Antibody substitutions against a cupin domain protein

The target is an (S)-ureidoglycine aminohydrolase cupin domain-containing protein, and the sequence used here may be a single domain of it. The site is a patch of strands and loops that takes in the amino-terminal segment and mixes acidic side chains with aromatic and aliphatic ones.

Target sequence: MIEHNVYFEGKVQSLGFNSDRGEATVGVCEPGTYTVPTDTEEHLTFLSGRGRVKLPDQDWKTINVGDTIVAPAGVEVIWEVAPGADACYFCLFR

The binder is an antibody Fv with this starting sequence: VH: QVQLTESGPGLVAPSQSLSITCTVSGFKLSHKEMHWVRQPPGKGLEWLVVIEMYGQKVYNSALKSRLSISKDNSKSQVFLKMNSLQTDDTAMYYCARNNDLSYWGQGTTLTVSS VL: DIELTQSPATLSVTPGDSVSLSCRASQSVSSNLHWYQQKSHESPRLLIKYASTLHSGIPSRFSGSGSGTDFTLSINSVETEDFGMYFCQQSNSYPRTFGGGTKLEIK

Predicted structure:
């Protein structure tokens, strides 16, 4: 069943669905910085826009379109979407 | 098979605190946003607060000084606390799921009376 | 806060009539407007989400229309189980707000 999700006071929004690979979302993010505490492992594929990510105990990493970032379970991940355009992603929950 | 069940104290004296729990099943609480909504007897609905999937919270500003929301994903429970209760806090209290409030519990009645 | 004004406050009809309920927002909510039914001693039930999308399991005699500030819930050929309260709610902005409701009652 398709469900509309709202995060960070509307700056991030997604459609949730049951994909052939499990629970997933397709979403958009306005420019900004977002702290995401994970429960389960998340595989996020960047589809459009400009951004970077900070995984625990790592430096900032630029995210290219087509890159998949694995966010481990039980950590805080910091996502940044650069000014000038919204970003788009696909997220698979593990 | 999605189920939301509220539980609370029923009757509370003025100036005391409310603690109510929403217990959920049929989904992962860590993947959904949860809301609290109340309804005084014979009156309309008032939105109180949301806790988003990743733990961010937005309170109704009229009540923000008295409200606190939290959750325990491993226990599938959402908690609402309200301080400094008055008689006009008497209402049915519901938890609800999703941005469109597509799932509701049966509600739990709070009566604030001396 | 976005105020939602529902009209009429009460609507008296005979089963089989078709009716329209109005919800007007004090500022644009785009299509972020939802409709709920509440019968005596029951929890609210989602009928229409995002202005016009029929929720799963809701009879097709219910429909919604509108965007921006003016929204309508329509019930084609009211059935006896449809009597009760109807509320609109907006999810465009925080705080979320509900309309005051329309009571649909038997004539």

HC marks the binder's heavy chain and LC its light chain, with residues numbered sequentially along each. All structures and binding changes described here come from computation, and none has been checked by experiment.

HC Y54, in CDR-H2, lies against target Y7, V36, P37 and E42 and hydrogen bonds to that glutamate. Would HC Y54→W tighten or loosen the grip on the target?

Prediction: Loosen it greatly, so the starting design stays. The mutant cannot be placed reliably on the target, leaving no contacts to interpret. The larger ring, which lacks the tyrosine hydroxyl, may fit poorly with the loops as they stand.

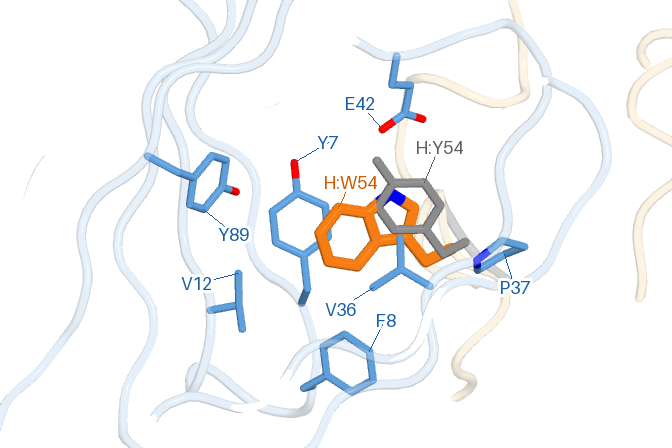
HC Y54→W is shown near target Y7, V36, P37 and E42, with the old side chain gray, the new one orange and target residues blue. Each close-up shows one of several predicted models, with close polar atoms joined by dashes; the text follows the consensus of the predictions, so the two can differ.

HC S30, in CDR-H1, touches target D39 and hydrogen bonds to it. Does the HC S30→F mutant retain less affinity than the starting design?

Prediction: Yes, it is expected to retain far less, and it is dropped. The phenyl ring spreads over target P37, T38 and D39 but cannot make the hydrogen bond. HC Y54 also loses target E42, and HC H31 no longer rests against target E23. The added surface apparently fails to repay these losses.

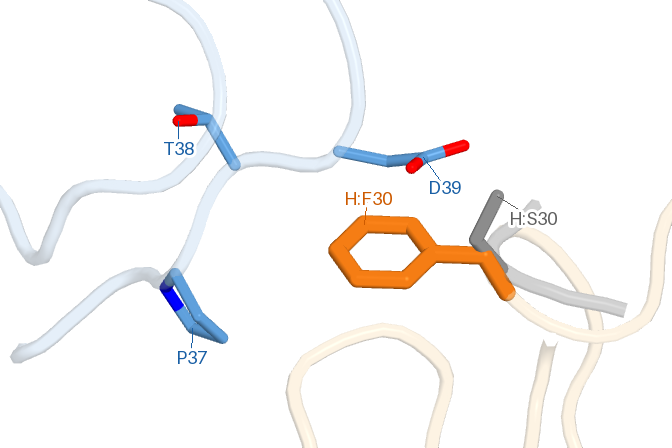
HC S30→F is shown beside target P37, T38 and D39.

LC K49, a framework residue, only grazes target I2. If LC K49→R were adopted, would it be worth keeping for binding purposes?

Prediction: Not especially; computed binding barely changes, and lysine stays. Arginine brushes target M1 and I2, while HC N99 loses contact with target V6. Exchanging one positive side chain for another at the rim probably matters little.

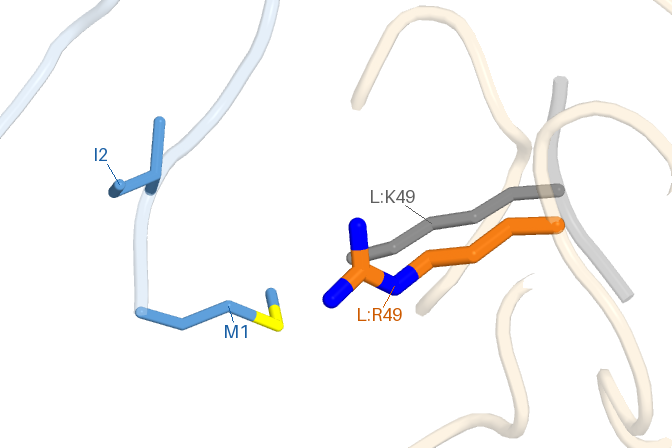
LC K49→R is shown beside target M1 and I2.

HC Y54 still meets target Y7, V36, P37 and E42. Is it true that the HC Y54→P mutant binds more poorly than the starting design?

Prediction: Yes, modelled binding is far poorer, and the mutant is set aside. No dependable bound structure emerges. Proline has neither the aromatic face nor the hydroxyl of tyrosine, and it restricts the backbone, any of which could be responsible.

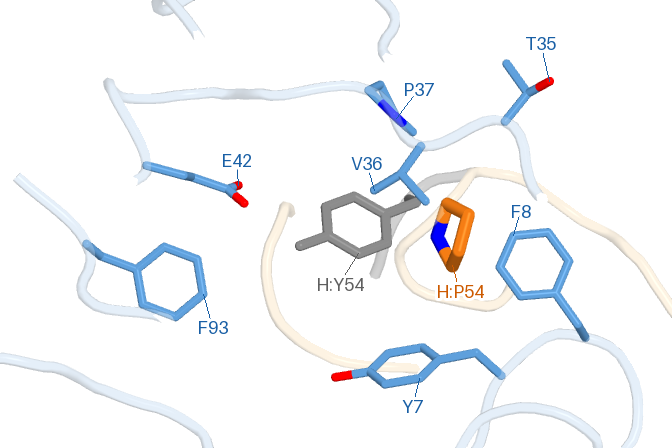
HC Y54→P is shown with target Y7, F8, V36, P37 and E42.

HC S30 hydrogen bonds to target D39, and HC M53, in CDR-H2, rests against target Y7 and F93. Would HC S30→F/M53→P tighten or loosen the grip?

Prediction: Tighten it, making this the best design so far. HC F30 covers target P37, T38 and D39, while HC P53 keeps target Y7 but gives up F93. HC K28 gains a salt bridge to target D39, and HC E52 and Y54 both settle against target F8. HC H31 loses target E23, and HC Y54 its hydrogen bond to target E42.

Since HC S30→F alone fares badly, proline makes the difference when the phenylalanine is present, perhaps by shaping CDR-H2 so that both loops fit. Whether the phenylalanine adds anything itself is unresolved.

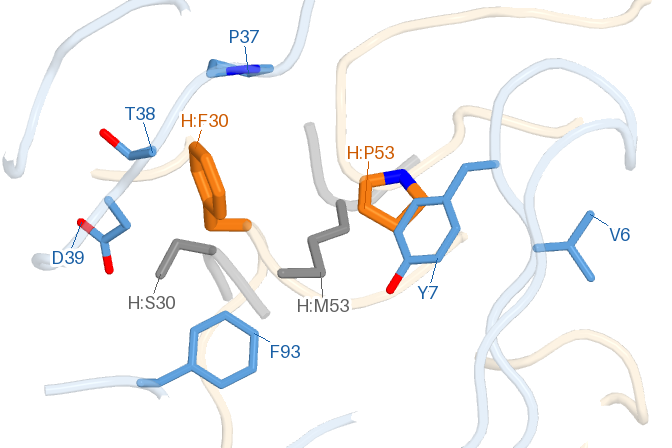
HC S30→F/M53→P is shown with target Y7, P37, T38, D39 and F93.

In this new background, HC Y54 touches target Y7, F8, V36 and P37. Does the HC Y54→W mutant retain less affinity than the best design so far?

Prediction: No, its computed affinity is about the same, and tyrosine stays. Tryptophan keeps those neighbours and also reaches target V12. It may be tolerated now because the loops sit differently, or because there is no longer a hydrogen bond to target E42 to forfeit.

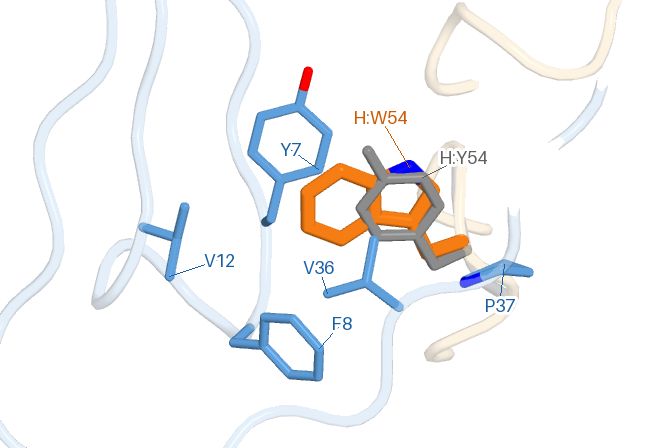
HC Y54→W is shown with target Y7, F8, V12, V36 and P37.

HC Q56, in CDR-H2, leans on target F8, and LC Y50, in CDR-L2, both touches and hydrogen bonds to target H4. Would HC Q56→R/LC Y50→H be worth keeping?

Prediction: No, predicted binding declines sharply, and neither substitution is kept. The modelled complex is too uncertain to show why. Arginine might suit the aromatic neighbour poorly, or the shorter histidine might miss target H4, but the two effects cannot be separated.

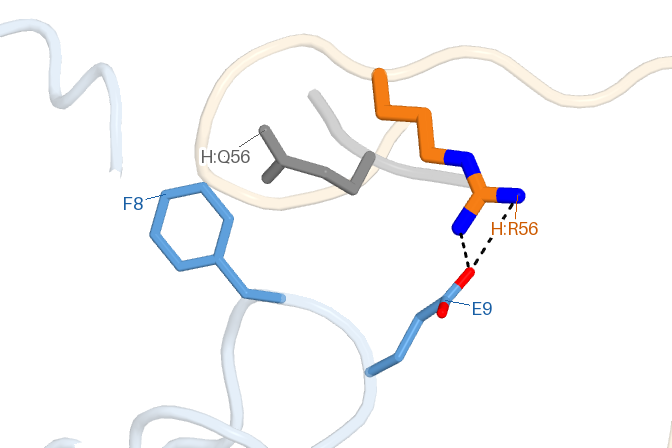
HC Q56→R is shown beside target F8 and E9.

The ring of HC Y54 sits among target Y7, F8, V36 and P37. Is it true that the HC Y54→M mutant binds more poorly than the best design so far?

Prediction: Yes, it is expected to bind far more poorly and is discarded. Methionine reaches the same residues, although HC E52 stops resting against target F8. A flexible chain probably fills this hydrophobic patch less well than a flat, rigid ring, even with the same neighbours.

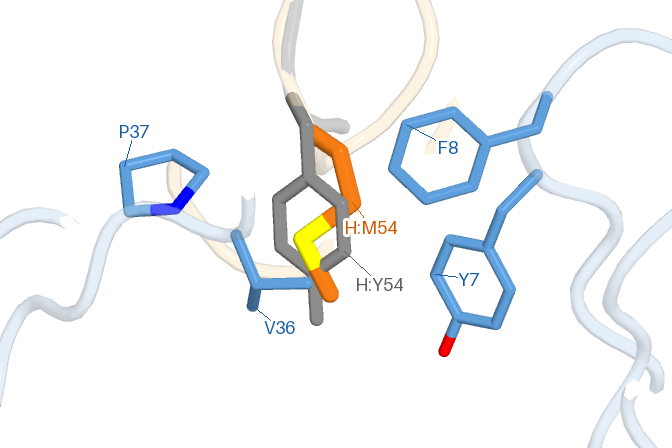
HC Y54→M is shown with target Y7, F8, V36 and P37.

HC E52, in CDR-H2, lies along target Y7 and F8 and hydrogen bonds to the backbone of target F8 and E9. Would HC E52→I tighten or loosen the grip?

Prediction: Loosen it greatly, so glutamate stays. No trustworthy arrangement of the complex is found. A carboxylate can accept hydrogen bonds from backbone amides, whereas the isoleucine side chain cannot, so the substitution plausibly removes an anchor.

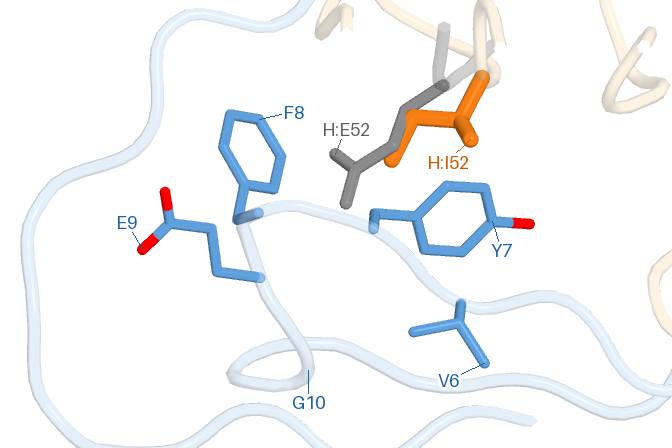
HC E52→I is shown with target Y7, F8 and E9.

HC E33, in CDR-H1, hydrogen bonds to the backbone of target V6. Does the HC E33→A mutant retain less affinity than the best design so far?

Prediction: No, it is predicted to hold more, and the substitution is carried forward. Alanine makes no lasting contact with the target. HC H31 leaves target F93 and hydrogen bonds to the backbone of target P37, while HC E52 loses its packing against target F8. Burying this glutamate near an acidic surface may have cost more than its hydrogen bond returned, and the smaller residue may also let the loop resettle.

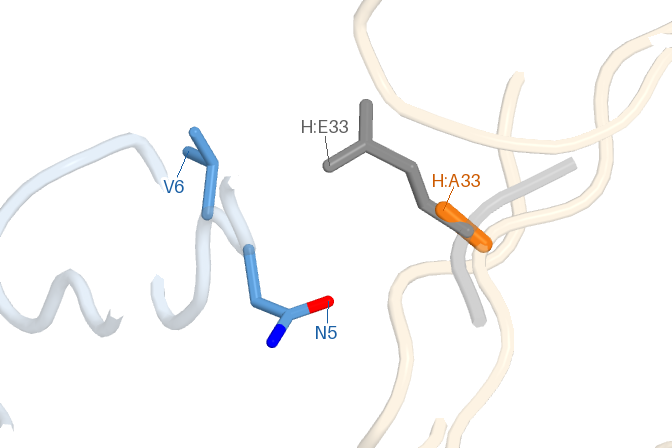
HC E33→A is shown beside target N5 and V6.

HC P53 touches target Y7. If HC P53→M were adopted, restoring the starting residue, would it be worth keeping?

Prediction: No, computed binding declines steeply, and proline stays. HC M53 and H31 regain target F93, but the hydrogen bonds from HC H31 and E52 to the backbone of target P37 and E9, respectively, disappear. HC N99 also loses target V6. This supports the idea that proline helps by positioning its neighbours, at least alongside HC F30.

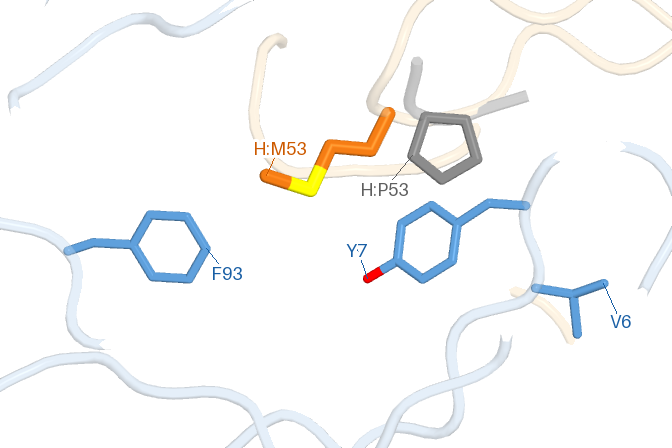
HC P53→M is shown with target V6, Y7 and F93.

In CDR-H3, HC N98 hydrogen bonds to target E3 and HC N99 rests against target V6. Is it true that the HC N98→L/N99→G mutant binds more poorly than the best design so far?

Prediction: Yes, modelled binding is much weaker, and both asparagines stay. Neither new residue holds a steady contact. HC K32 gains packing against target E3 and HC L101 against target M1, but HC H31 loses its bond to target P37 and LC Y50 its packing against target H4. A lost polar partner and a floppier loop are both plausible causes, and neither substitution can be singled out.

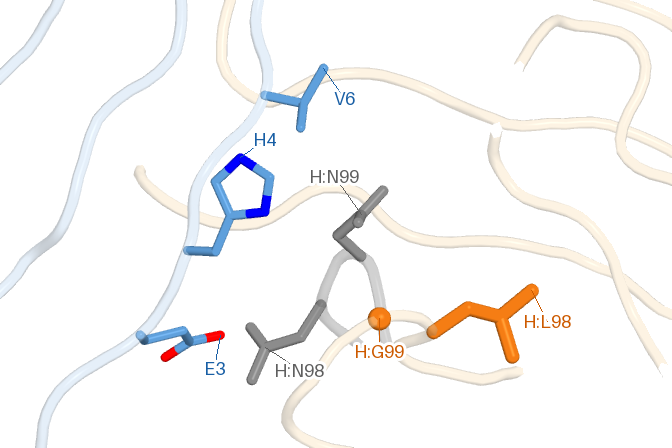
HC N98→L/N99→G is shown with target E3, H4 and V6.

HC Q56 contacts target F8, and HC N99 contacts target V6. Would HC Q56→Y/N99→R tighten or loosen the grip?

Prediction: Loosen it greatly, and the pair is dropped. Tyrosine trades target F8 for a hydrogen bond to target E9, and arginine still meets target V6. HC E52 loses target Y7 and its bond to the target F8 backbone, while HC H31 returns to target F93 at the expense of its bond to target P37. Either larger side chain may be pushing these anchors out of place.

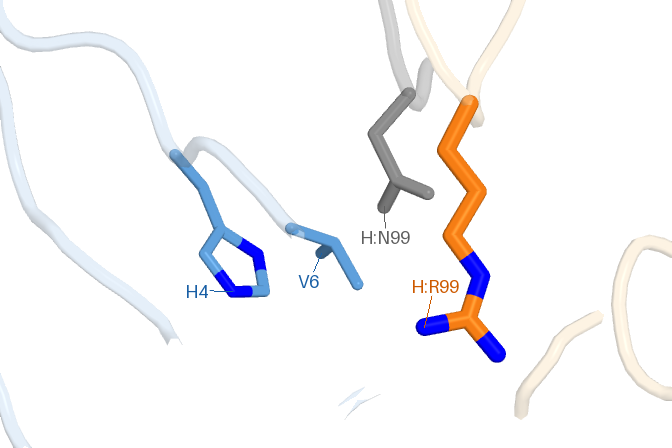
HC N99→R is shown beside target H4 and V6.

HC Y54 remains against target Y7, F8, V36 and P37. Does the HC Y54→F mutant retain less affinity than the best design so far?

Prediction: No, expected affinity is about the same, and tyrosine stays. Phenylalanine makes the same contacts, suggesting that in this background the ring does the work and the hydroxyl adds little.

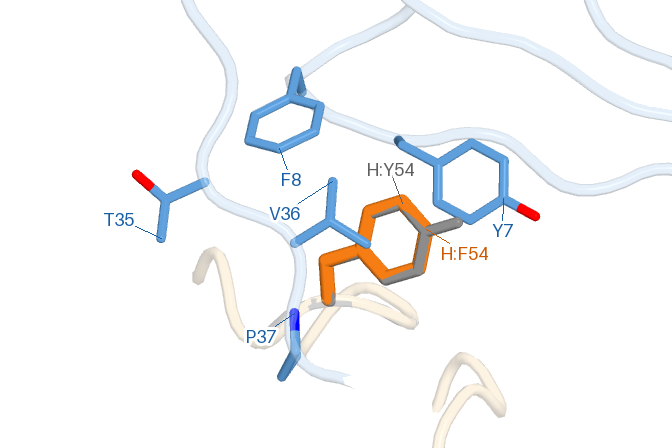
HC Y54→F is shown with target Y7, F8, V36 and P37.

With HC F30, A33 and P53 in place, HC Y54 lies on target Y7, F8, V36 and P37. If HC Y54→W were adopted here, would it be worth keeping?

Prediction: Yes, predicted binding improves, and tryptophan is kept. Its larger ring holds the same neighbours and extends to target V12, probably covering the hydrophobic patch more fully. Yet it made those same contacts without benefit before HC E33→A, so contacts alone do not explain the gain. Removing that glutamate may allow the ring to seat better.

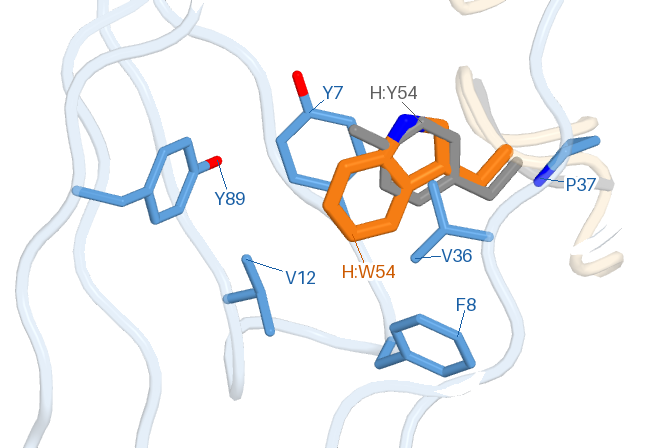
HC Y54→W is shown with target Y7, F8, V12, V36, P37 and Y89.

The best design overall carries HC S30→F/E33→A/M53→P/Y54→W and an unchanged LC. It is predicted to bind far better than the starting design, and its interface is modelled with confidence.

Final sequence: VH: QVQLTESGPGLVAPSQSLSITCTVSGFKLFHKAMHWVRQPPGKGLEWLVVIEPWGQKVYNSALKSRLSISKDNSKSQVFLKMNSLQTDDTAMYYCARNNDLSYWGQGTTLTVSS VL: DIELTQSPATLSVTPGDSVSLSCRASQSVSSNLHWYQQKSHESPRLLIKYASTLHSGIPSRFSGSGSGTDFTLSINSVETEDFGMYFCQQSNSYPRTFGGGTKLEIK

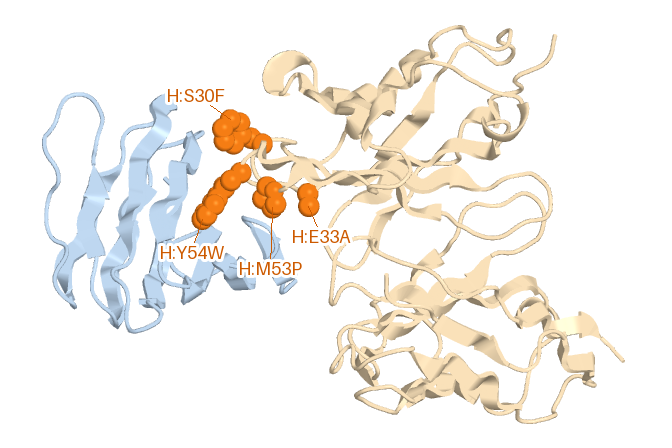
The whole final complex is shown with the target pale blue, the binder pale orange and the side chains that differ from the start as orange spheres.

For this target, the predictions favor an aromatic ring at HC position 54, laid on the patch formed by target Y7, F8, V12, V36 and P37. Tryptophan does best, but only once the surrounding loops have changed. Beside it they favor proline at HC 53, paired with phenylalanine at HC 30 over target P37 to D39, and a small, neutral alanine at HC 33.

Polar contacts frame this core in the model. HC E52 bonds to the backbone of target F8 and E9, and HC H31 to that of target P37. HC K28 pairs with target D39, HC K32, R97 and N98 converge on target E3, and LC Y50 holds target H4.

The predictions argue against methionine or proline at HC 54, isoleucine at HC 52, and HC F30 alongside HC M53. They also favor leaving HC Q56, N98, N99 and LC Y50 as they are, although these are changed only in pairs. An extra contact is a poor guide by itself here, so each substitution is best judged by what it does to its neighbours in the design that will carry it.